Biochemist: The target is a YdhG-like domain-containing protein from Saccharophagus degradans, with this sequence: MTAKLVIPAPPLEIQLKLDTYPAAARKMLLALRAQIFTCAHNLTITDLVESQKWGEAAYSCKSGSTLRIDYKASNPDYCAVYFHCQSKLVATFKALYGDTFKYEGKRAILLPIAHAIPEQLNHCIRLALQYHQVKHLPLLGA

The starting design is an 89-residue minibinder: GEEEEEEEELSPELYKKLKEHIISKRPKDFIEEYLQENGIESEFKTEEDYRALIEELKNRKDFKKFIKDAVEDFKEQLEEEIEEEEEEQ

The predicted pose of the binder on its target:
Amino acid sequence: MTAKLVIPAPPLEIQLKLDTYPAAARKMLLALRAQIFTCAHNLTITDLVESQKWGEAAYSCKSGSTLRIDYKASNPDYCAVYFHCQSKLVATFKALYGDTFKYEGKRAILLPIAHAIPEQLNHCIRLALQYHQVKHLPLLGA
Amino acid sequence: GEEEEEEEELSPELYKKLKEHIISKRPKDFIEEYLQENGIESEFKTEEDYRALIEELKNRKDFKKFIKDAVEDFKEQLEEEIEEEEEEQ
């Protein structure tokens, strides 16, 4: 039985950075943030830590690989979900979902700000949050 | 024509500059990420501890790749931080 989901307010440094972004990017990043907390809750993860690392909102827990979300002015049409480039995550996402997502190398899913977030991203977040539990399985157990 | 200085994205001198910035200014963030991605729980609490661990690991192949990936992933952030520091001087 899981506790009731409560999504905390962003830490001050994350909120301040979000406030510098275009409104549409901020809205998408807040939606991505909510998805990360929801995924962690549904996975019964109780040690999710939200911090700012390298100027990006970062999400870590013992079972997972750290994921980050951000907006870059150099790529203004997209928000990004970053995954560690040494992990199998993005390679697995490419194998599972192909052109459902736009990718940046081995480290990112790029999300067009003008479009809805694809539902399949939820599975990508879950795999990141469980990474150390599944990292030795083909396609991360998917 | 016009002299255009295109900085190579990861020239050896740019790489060294960015790597040294990570080690001097962000040793905690870097080491905690390394430990997290290797599934290792950290008990280190001071920057001195993190710097000592960096020195211990610096010649390992996996650690060198981890630094290189961090420089590539955070290149823009690192360059901005260096520029801000240089402007304050």
């Amino acid at each position: 039985m899981t506790a009731k989901l409560v999504i905390p307010a962003p830490p001050l440094e994350i909120q301040l950075k979000l406030d510098t972004y275009p409104a549409a990017a901020r809205k998408m990043l807040l939606a991505l943030r909510a998805q990360i907390f929801t995924c962690a809750h549904n996975l019964t993860i109780t040690d999710l830590v939200e911090s700012q690392k390298w100027g990006e909102a970062a999400y870590s827990c013992k079972s997972g690989s750290t994921l980050r979300i951000d907006y870059k002015a150099s790529n203004p049409d997209y928000c990004a979900v970053y995954f560690h480039c040494q992990s199998k995550l993005v390679a697995t996402f490419k194998a599972l979902y192909g052109d459902t997502f736009k990718y940046e190398g081995k480290r990112a899913i790029l999300l067009p700000i003008a479009h809805a977030i694809p539902e399949q991203l939820n599975h990508c977040i879950r795999l990141a949050l469980q990474y150390h539990q599944v990292k030795h399985l083909p396609l991360l157990g998917a | 024509g016009e002299e255009e200085e295109e900085e190579e994205e990861l020239s050896p001198e740019l790489y060294k500059k960015l790597k040294e910035h990570i080690i001097s200014k962000r040793p905690k963030d870097f080491i905690e990420e390394y430990l997290q991605e290797n599934g290792i729980e950290s008990e280190f609490k001071t920057e001195e501890d993190y710097r000592a661990l960096i020195e211990e690991l610096k010649n390992r192949k996996d650690f060198k790749k981890f630094i290189k990936d961090a420089v590539e992933d955070f290149k823009e952030q690192l360059e901005e931080e260096i520029e801000e520091e240089e402007e304050e001087q």

How does it sit?

Structural biologist: Every structure and binding outcome here is a computed prediction, not a measurement. The binder presents helices 1 and 3. Its Ile22, Arg26, Glu33, Phe74, Gln77 and Leu78 gather around Trp54, in a target loop. Its Gln36 and Glu37 hydrogen-bond along the target's Cys61 to Thr66 stretch, while its Phe66, Asp69 and Asp73 cover the target's His84 to Gln86 and Arg107. Mutants are compared with the reference, the best design so far, which begins as this one.

Biochemist: Take Phe30→Gln in helix 1, where the phenylalanine has no steady target contact. How does the mutant bind?

Structural biologist: More weakly than the reference, by prediction, and it has no reliable pose. Lost contacts don't explain that; perhaps the ring supports the binder's own fold.

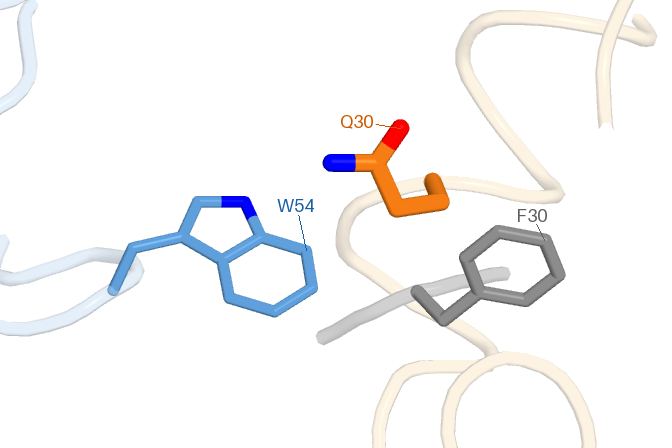
Phe30→Gln near the target's Trp54, with the old side chain gray, the new one orange and target residues blue. Only one of the repeated predictions is pictured each time, with dashes for its possible hydrogen bonds; the text counts only contacts that most of the models share.

Biochemist: Phe74 in helix 3 rests against the target's Trp54 and Arg68. How does binding shift, if at all, with Phe74→Glu?

Structural biologist: It is predicted to shift downward, with the binder's placement uncertain. Glutamate could in principle pair with arginine, but it probably cannot replace a flat ring against tryptophan.

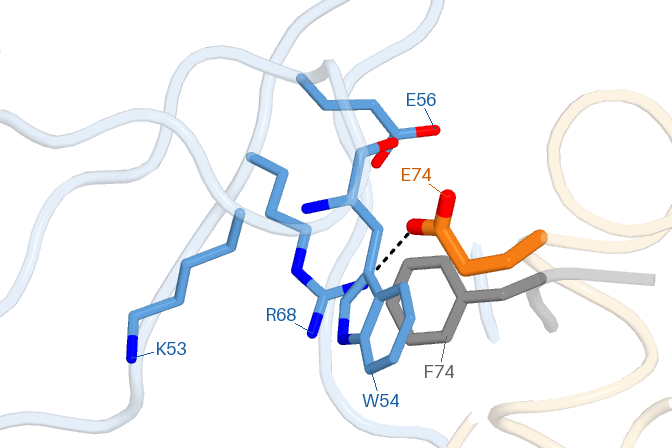
Phe74→Glu with the target's Lys53, Trp54, Glu56 and Arg68.

Biochemist: Leu78, further along helix 3, also touches the target's Trp54. What is the impact of Leu78→Gln?

Structural biologist: Most likely negative, in the model. No dependable pose emerges. A polar amide may weaken the hydrophobic surroundings of the tryptophan, or the packing of the helix itself.

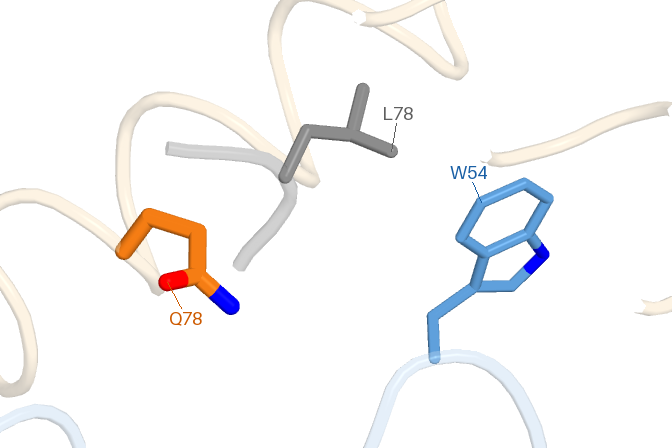
Leu78→Gln, laid onto the reference pose, beside the target's Trp54.

Biochemist: Glu37 in helix 1 hydrogen-bonds to the target's Ser65 and the backbone of Thr66, and lies against Ser65 and His84. Does Glu37→Leu hurt binding?

Structural biologist: Yes, it is predicted to hurt, and the complex is poorly defined. Leucine's side chain cannot accept hydrogen bonds, so the target's donors would presumably lose their partner.

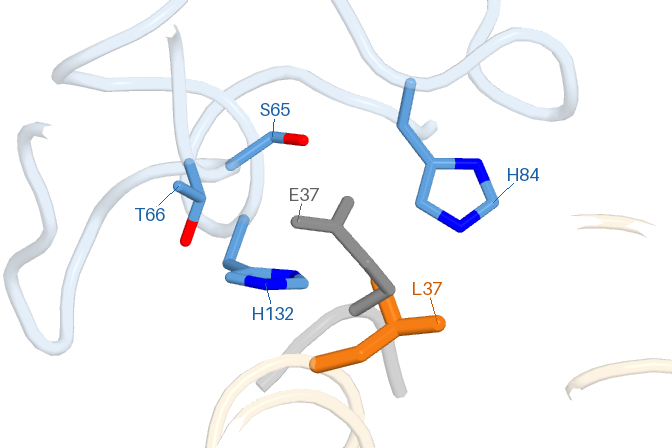
Glu37→Leu with the target's Ser65, Thr66, His84 and His132.

Biochemist: Asp73 in helix 3 leans on the target's Arg107 and forms a salt bridge with it. Where does Asp73→Glu rank?

Structural biologist: About level with the reference in predicted binding, so aspartate stays. Glutamate keeps those interactions and adds a salt bridge to the target's Arg68. The added flexibility of a longer side chain may offset that gain.

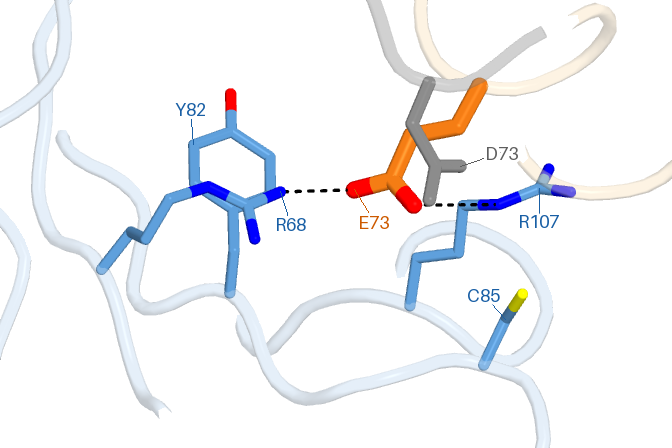
Asp73→Glu with the target's Arg68, Tyr82, Cys85 and Arg107.

Biochemist: Gln36 in helix 1 hydrogen-bonds to the target's backbone at Cys61 and Gly64, and its own backbone bonds to the target's His132. How does the Gln36→Val mutant compare?

Structural biologist: It is expected to bind more weakly, and the model cannot place it with confidence. Valine lacks the reach and the amide to engage that loop, and its branching suits helices less well; either could contribute.

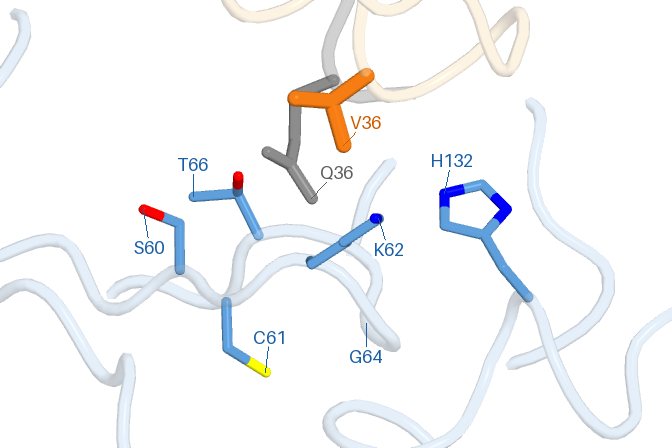
Gln36→Val, laid onto the reference pose, near the target's Cys61, Gly64 and His132.

Biochemist: Arg26 in helix 1 lies against the target's Trp54. Which way, if any, does Arg26→Leu move binding?

Structural biologist: Downward, by prediction, leaving no trustworthy pose. Arginine can lay a long chain and a flat, positive tip against an aromatic ring, and a shorter hydrocarbon may be a poor substitute.

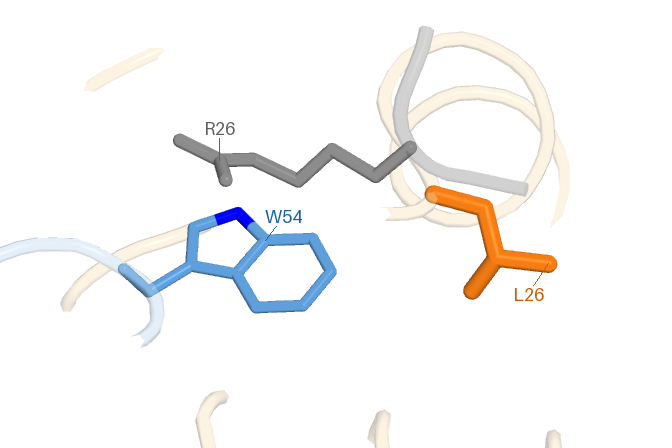
Arg26→Leu beside the target's Trp54.

Biochemist: Ile22, a turn earlier, touches the same tryptophan. What effect does Ile22→Trp have?

Structural biologist: The predicted effect is negative, and the docking becomes uncertain. A bulky indole may crowd the space that the target's own tryptophan needs.

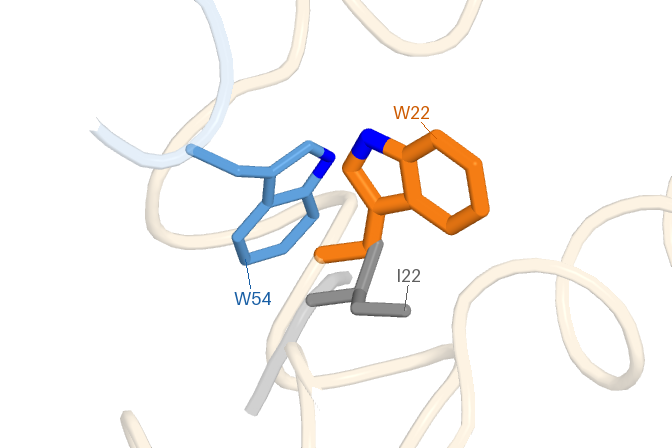
Ile22→Trp beside the target's Trp54.

Biochemist: Back to Arg26 and its contact with the target's Trp54. Does Arg26→Met hurt?

Structural biologist: Yes, computed binding suffers, with no settled pose. Methionine is flexible and unbranched, yet it also falls short, which suggests that arginine's charged tip matters, whether to the target or within this acidic binder.

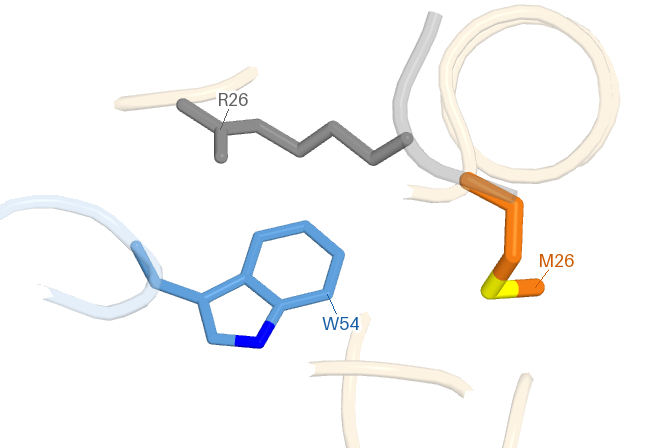
Arg26→Met, laid onto the reference pose, beside the target's Trp54.

Biochemist: And Glu37→Thr, replacing the glutamate that meets the target's Ser65, Thr66 and His84? How should it rank?

Structural biologist: Below the reference in predicted binding. Its position on the target is unresolved. Threonine can hydrogen-bond, but it is short and neutral, so polarity alone seems insufficient.

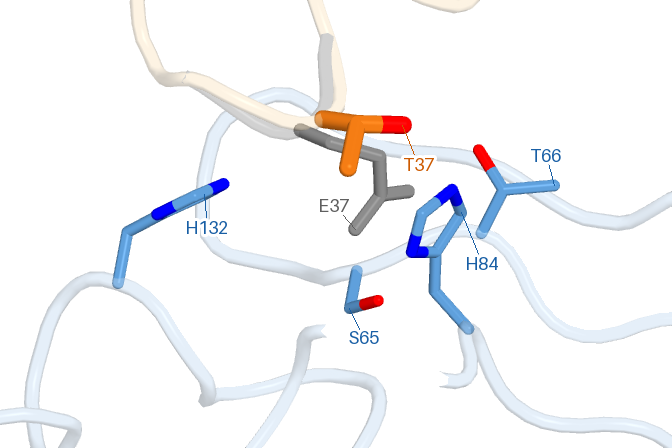
Glu37→Thr, laid onto the reference pose, with the target's Ser65, Thr66, His84 and His132.

Biochemist: Glu32 in helix 1 makes no lasting contact with the target. How does the Glu32→Arg mutant bind?

Structural biologist: Less tightly than the reference, the model says, and without a convincing pose. No lost contact accounts for it, but the target's Lys53 is nearby and might repel a positive charge.

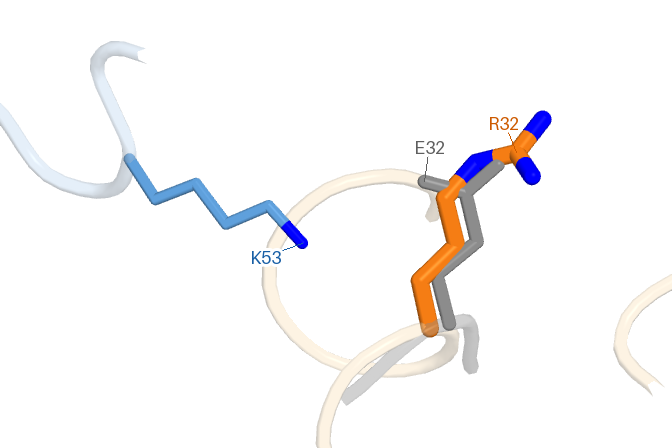
Glu32→Arg, laid onto the reference pose, near the target's Lys53.

Biochemist: Gly39, in the loop after helix 1, only grazes the target's His132. Does binding shift with Gly39→Arg?

Structural biologist: The predicted shift is downward, and no clear arrangement emerges. Arginine would bring positive charge close to the target's Lys135, a plausible source of repulsion.

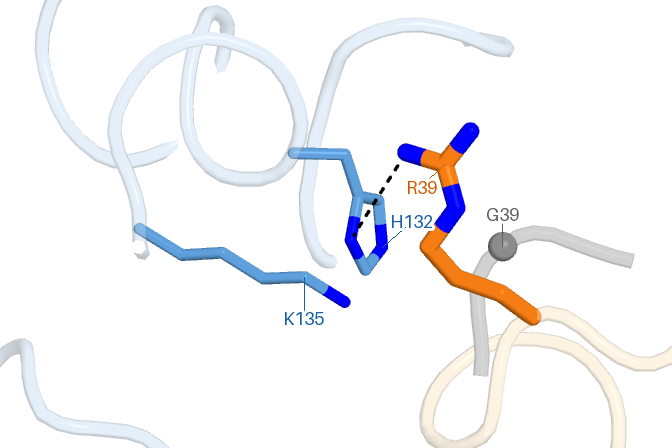
Gly39→Arg near the target's His132 and Lys135.

Biochemist: Return to Phe30, which has no consistent target partner. What is the impact of Phe30→Met?

Structural biologist: Probably negative, going by the prediction, and the pose is again doubtful. Methionine preserves hydrophobicity where glutamine does not, yet both lose ground, so the ring's shape or bulk may be what counts.

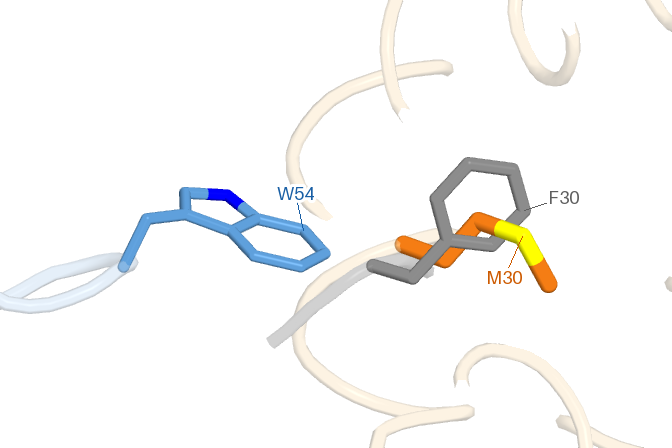
Phe30→Met near the target's Trp54.

Biochemist: Now Phe74→His, changing the ring that meets the target's Trp54 and Arg68. Does that hurt binding?

Structural biologist: No, it is predicted to help, and this mutant becomes the reference. His74 stays against Trp54 but no longer touches Arg68. Elsewhere, the binder's Phe30 now meets Trp54, its Glu32 forms a salt bridge with Lys53, and its Glu33 hydrogen-bonds to His84, while its Leu78 leaves Trp54. A smaller ring may let helix 1 settle closer while keeping the flat face that glutamate lacks.

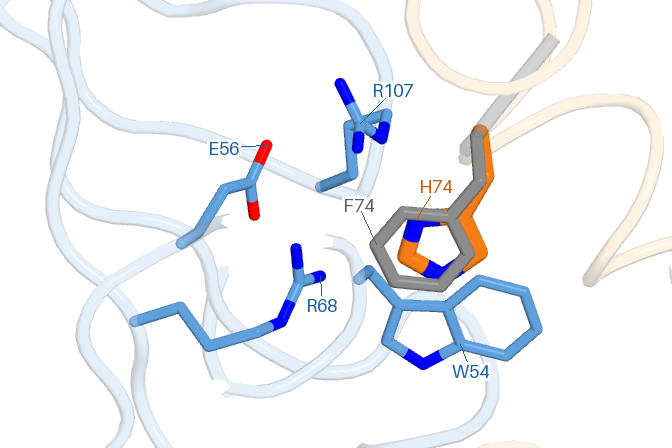
Phe74→His with the target's Trp54, Glu56, Arg68 and Arg107.

Biochemist: With His74 in place, Glu37 still bonds to the target's Ser65 and Thr66 and touches His84. Where does Glu37→Ile rank?

Structural biologist: Below the new reference, by prediction. Isoleucine nestles against the target's His84, Ser87 and Tyr131, but the hydrogen bonds are gone. Together with leucine and threonine, that suggests this site wants a carboxylate with enough reach.

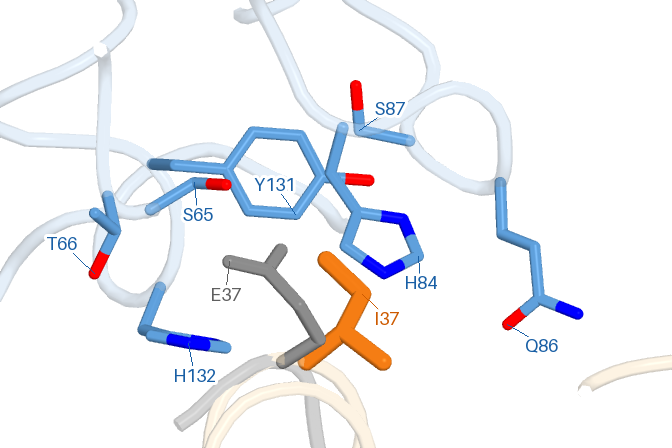
Glu37→Ile with the target's Ser65, Thr66, His84, Ser87 and Tyr131.

Biochemist: In this reference, Asp29 in helix 1 sits against the target's Lys53 and Trp54 and hydrogen-bonds to the Trp54 backbone. How does the Asp29→Glu mutant bind?

Structural biologist: It is modelled as binding more weakly. Glu29 holds no stable target contact. The contacts that the binder's Phe30, Glu32 and Glu33 gain with His74 disappear, and its Leu78 returns to Trp54. The charge is unchanged, so the extra methylene probably spoils a close fit and displaces helix 1.

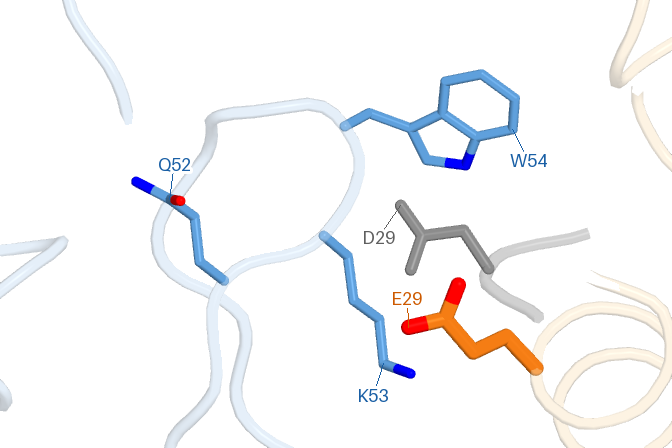
Asp29→Glu with the target's Gln52, Lys53 and Trp54.

Biochemist: Gly39 still just brushes the target's His132. How, if at all, does Gly39→Gln shift binding?

Structural biologist: Upward, by prediction, so the reference now carries Gln39 along with His74. The glutamine rests on His132 and hydrogen-bonds to the target's Lys135, though the binder's Glu41 stops packing against Lys62. There is evidently room for a side chain, and a neutral amide can likely accept a bond from the lysine where arginine would be repelled.

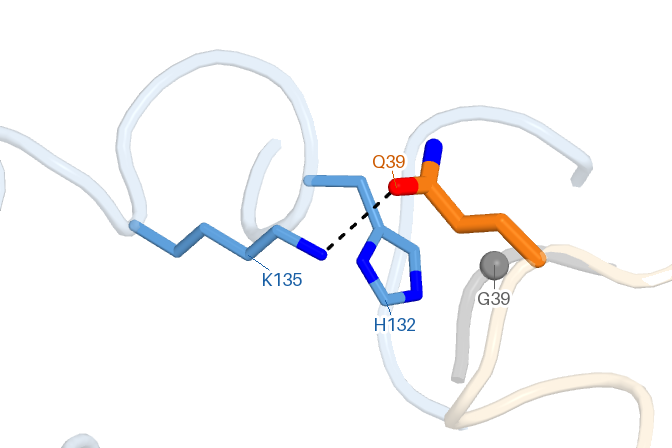
Gly39→Gln with the target's His132 and Lys135.

Biochemist: Gln77 in helix 3 touches the target's Trp54. How would you describe the impact of Gln77→Leu?

Structural biologist: Most likely positive, according to the model, and the mutation is kept. Leucine lies against the same tryptophan, while the binder's Asp73 loses a backbone hydrogen bond to the target's Arg107. A hydrocarbon probably suits the indole better, and costs less to strip of water than an amide.

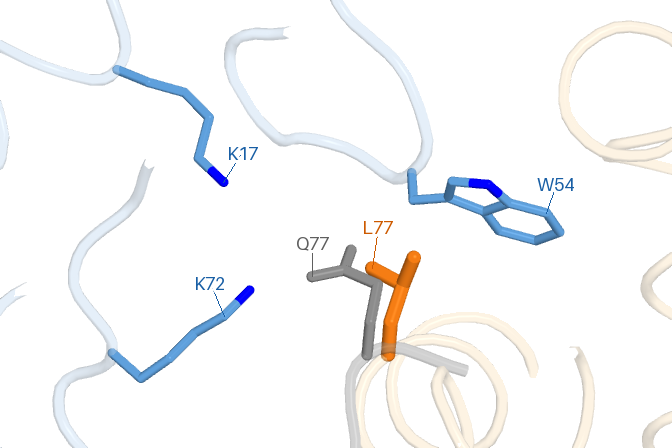
Gln77→Leu with the target's Lys17, Trp54 and Lys72.

Biochemist: Which design is best overall?

Structural biologist: The one with Gly39→Gln + Phe74→His + Gln77→Leu. Its predicted binding is far better than the starting design's, and its interface is modelled with confidence. Its sequence is: GEEEEEEEELSPELYKKLKEHIISKRPKDFIEEYLQENQIESEFKTEEDYRALIEELKNRKDFKKFIKDAVEDHKELLEEEIEEEEEEQ

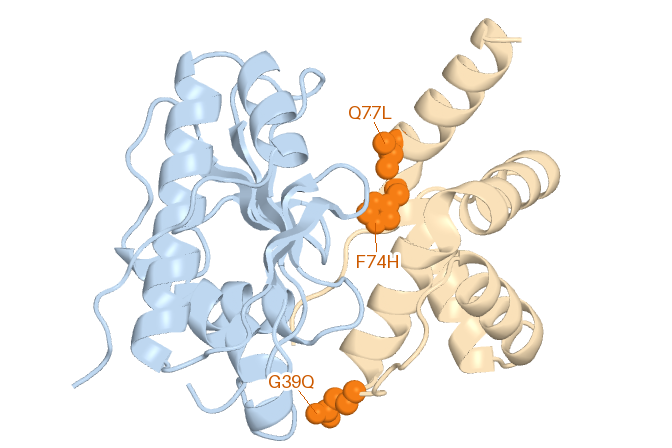
The final complex, with the target pale blue, the binder pale orange and the side chains that differ from the start as orange spheres.

Biochemist: So what does this target want from a binder?

Structural biologist: Above all, the predictions favor a snug pocket for the target's Trp54. On the binder, that means a compact hydrophobic residue at 22, arginine at 26, phenylalanine at 30, a small ring at 74 and leucine at 77, with Ala70 alongside and Glu33 supplying a hydrogen bond. Leucine is also favored over glutamine at 78, though it doesn't touch the tryptophan in the final design.

Around that pocket, they favor polar side chains of the right length: the binder's short Asp29 for the Trp54 backbone, Gln36 for the Cys61 and Gly64 backbone, Glu37 for Ser65 and Thr66, and Gln39 for His132 and Lys135. The binder's acidic Glu32, Glu41 and Asp73 pair with the target's Lys53, Lys62 and Arg107 respectively, and either acid serves at 73. Its Phe66 and Asp69 cover the target's His84 to Gln86, but no mutant tests them.

The predictions argue against arginine at 32 or 39, near target lysines, against tryptophan at 22, against glutamate at 29 or 74, and against trading the hydrogen bonds at 36 and 37 for hydrophobic or shorter side chains.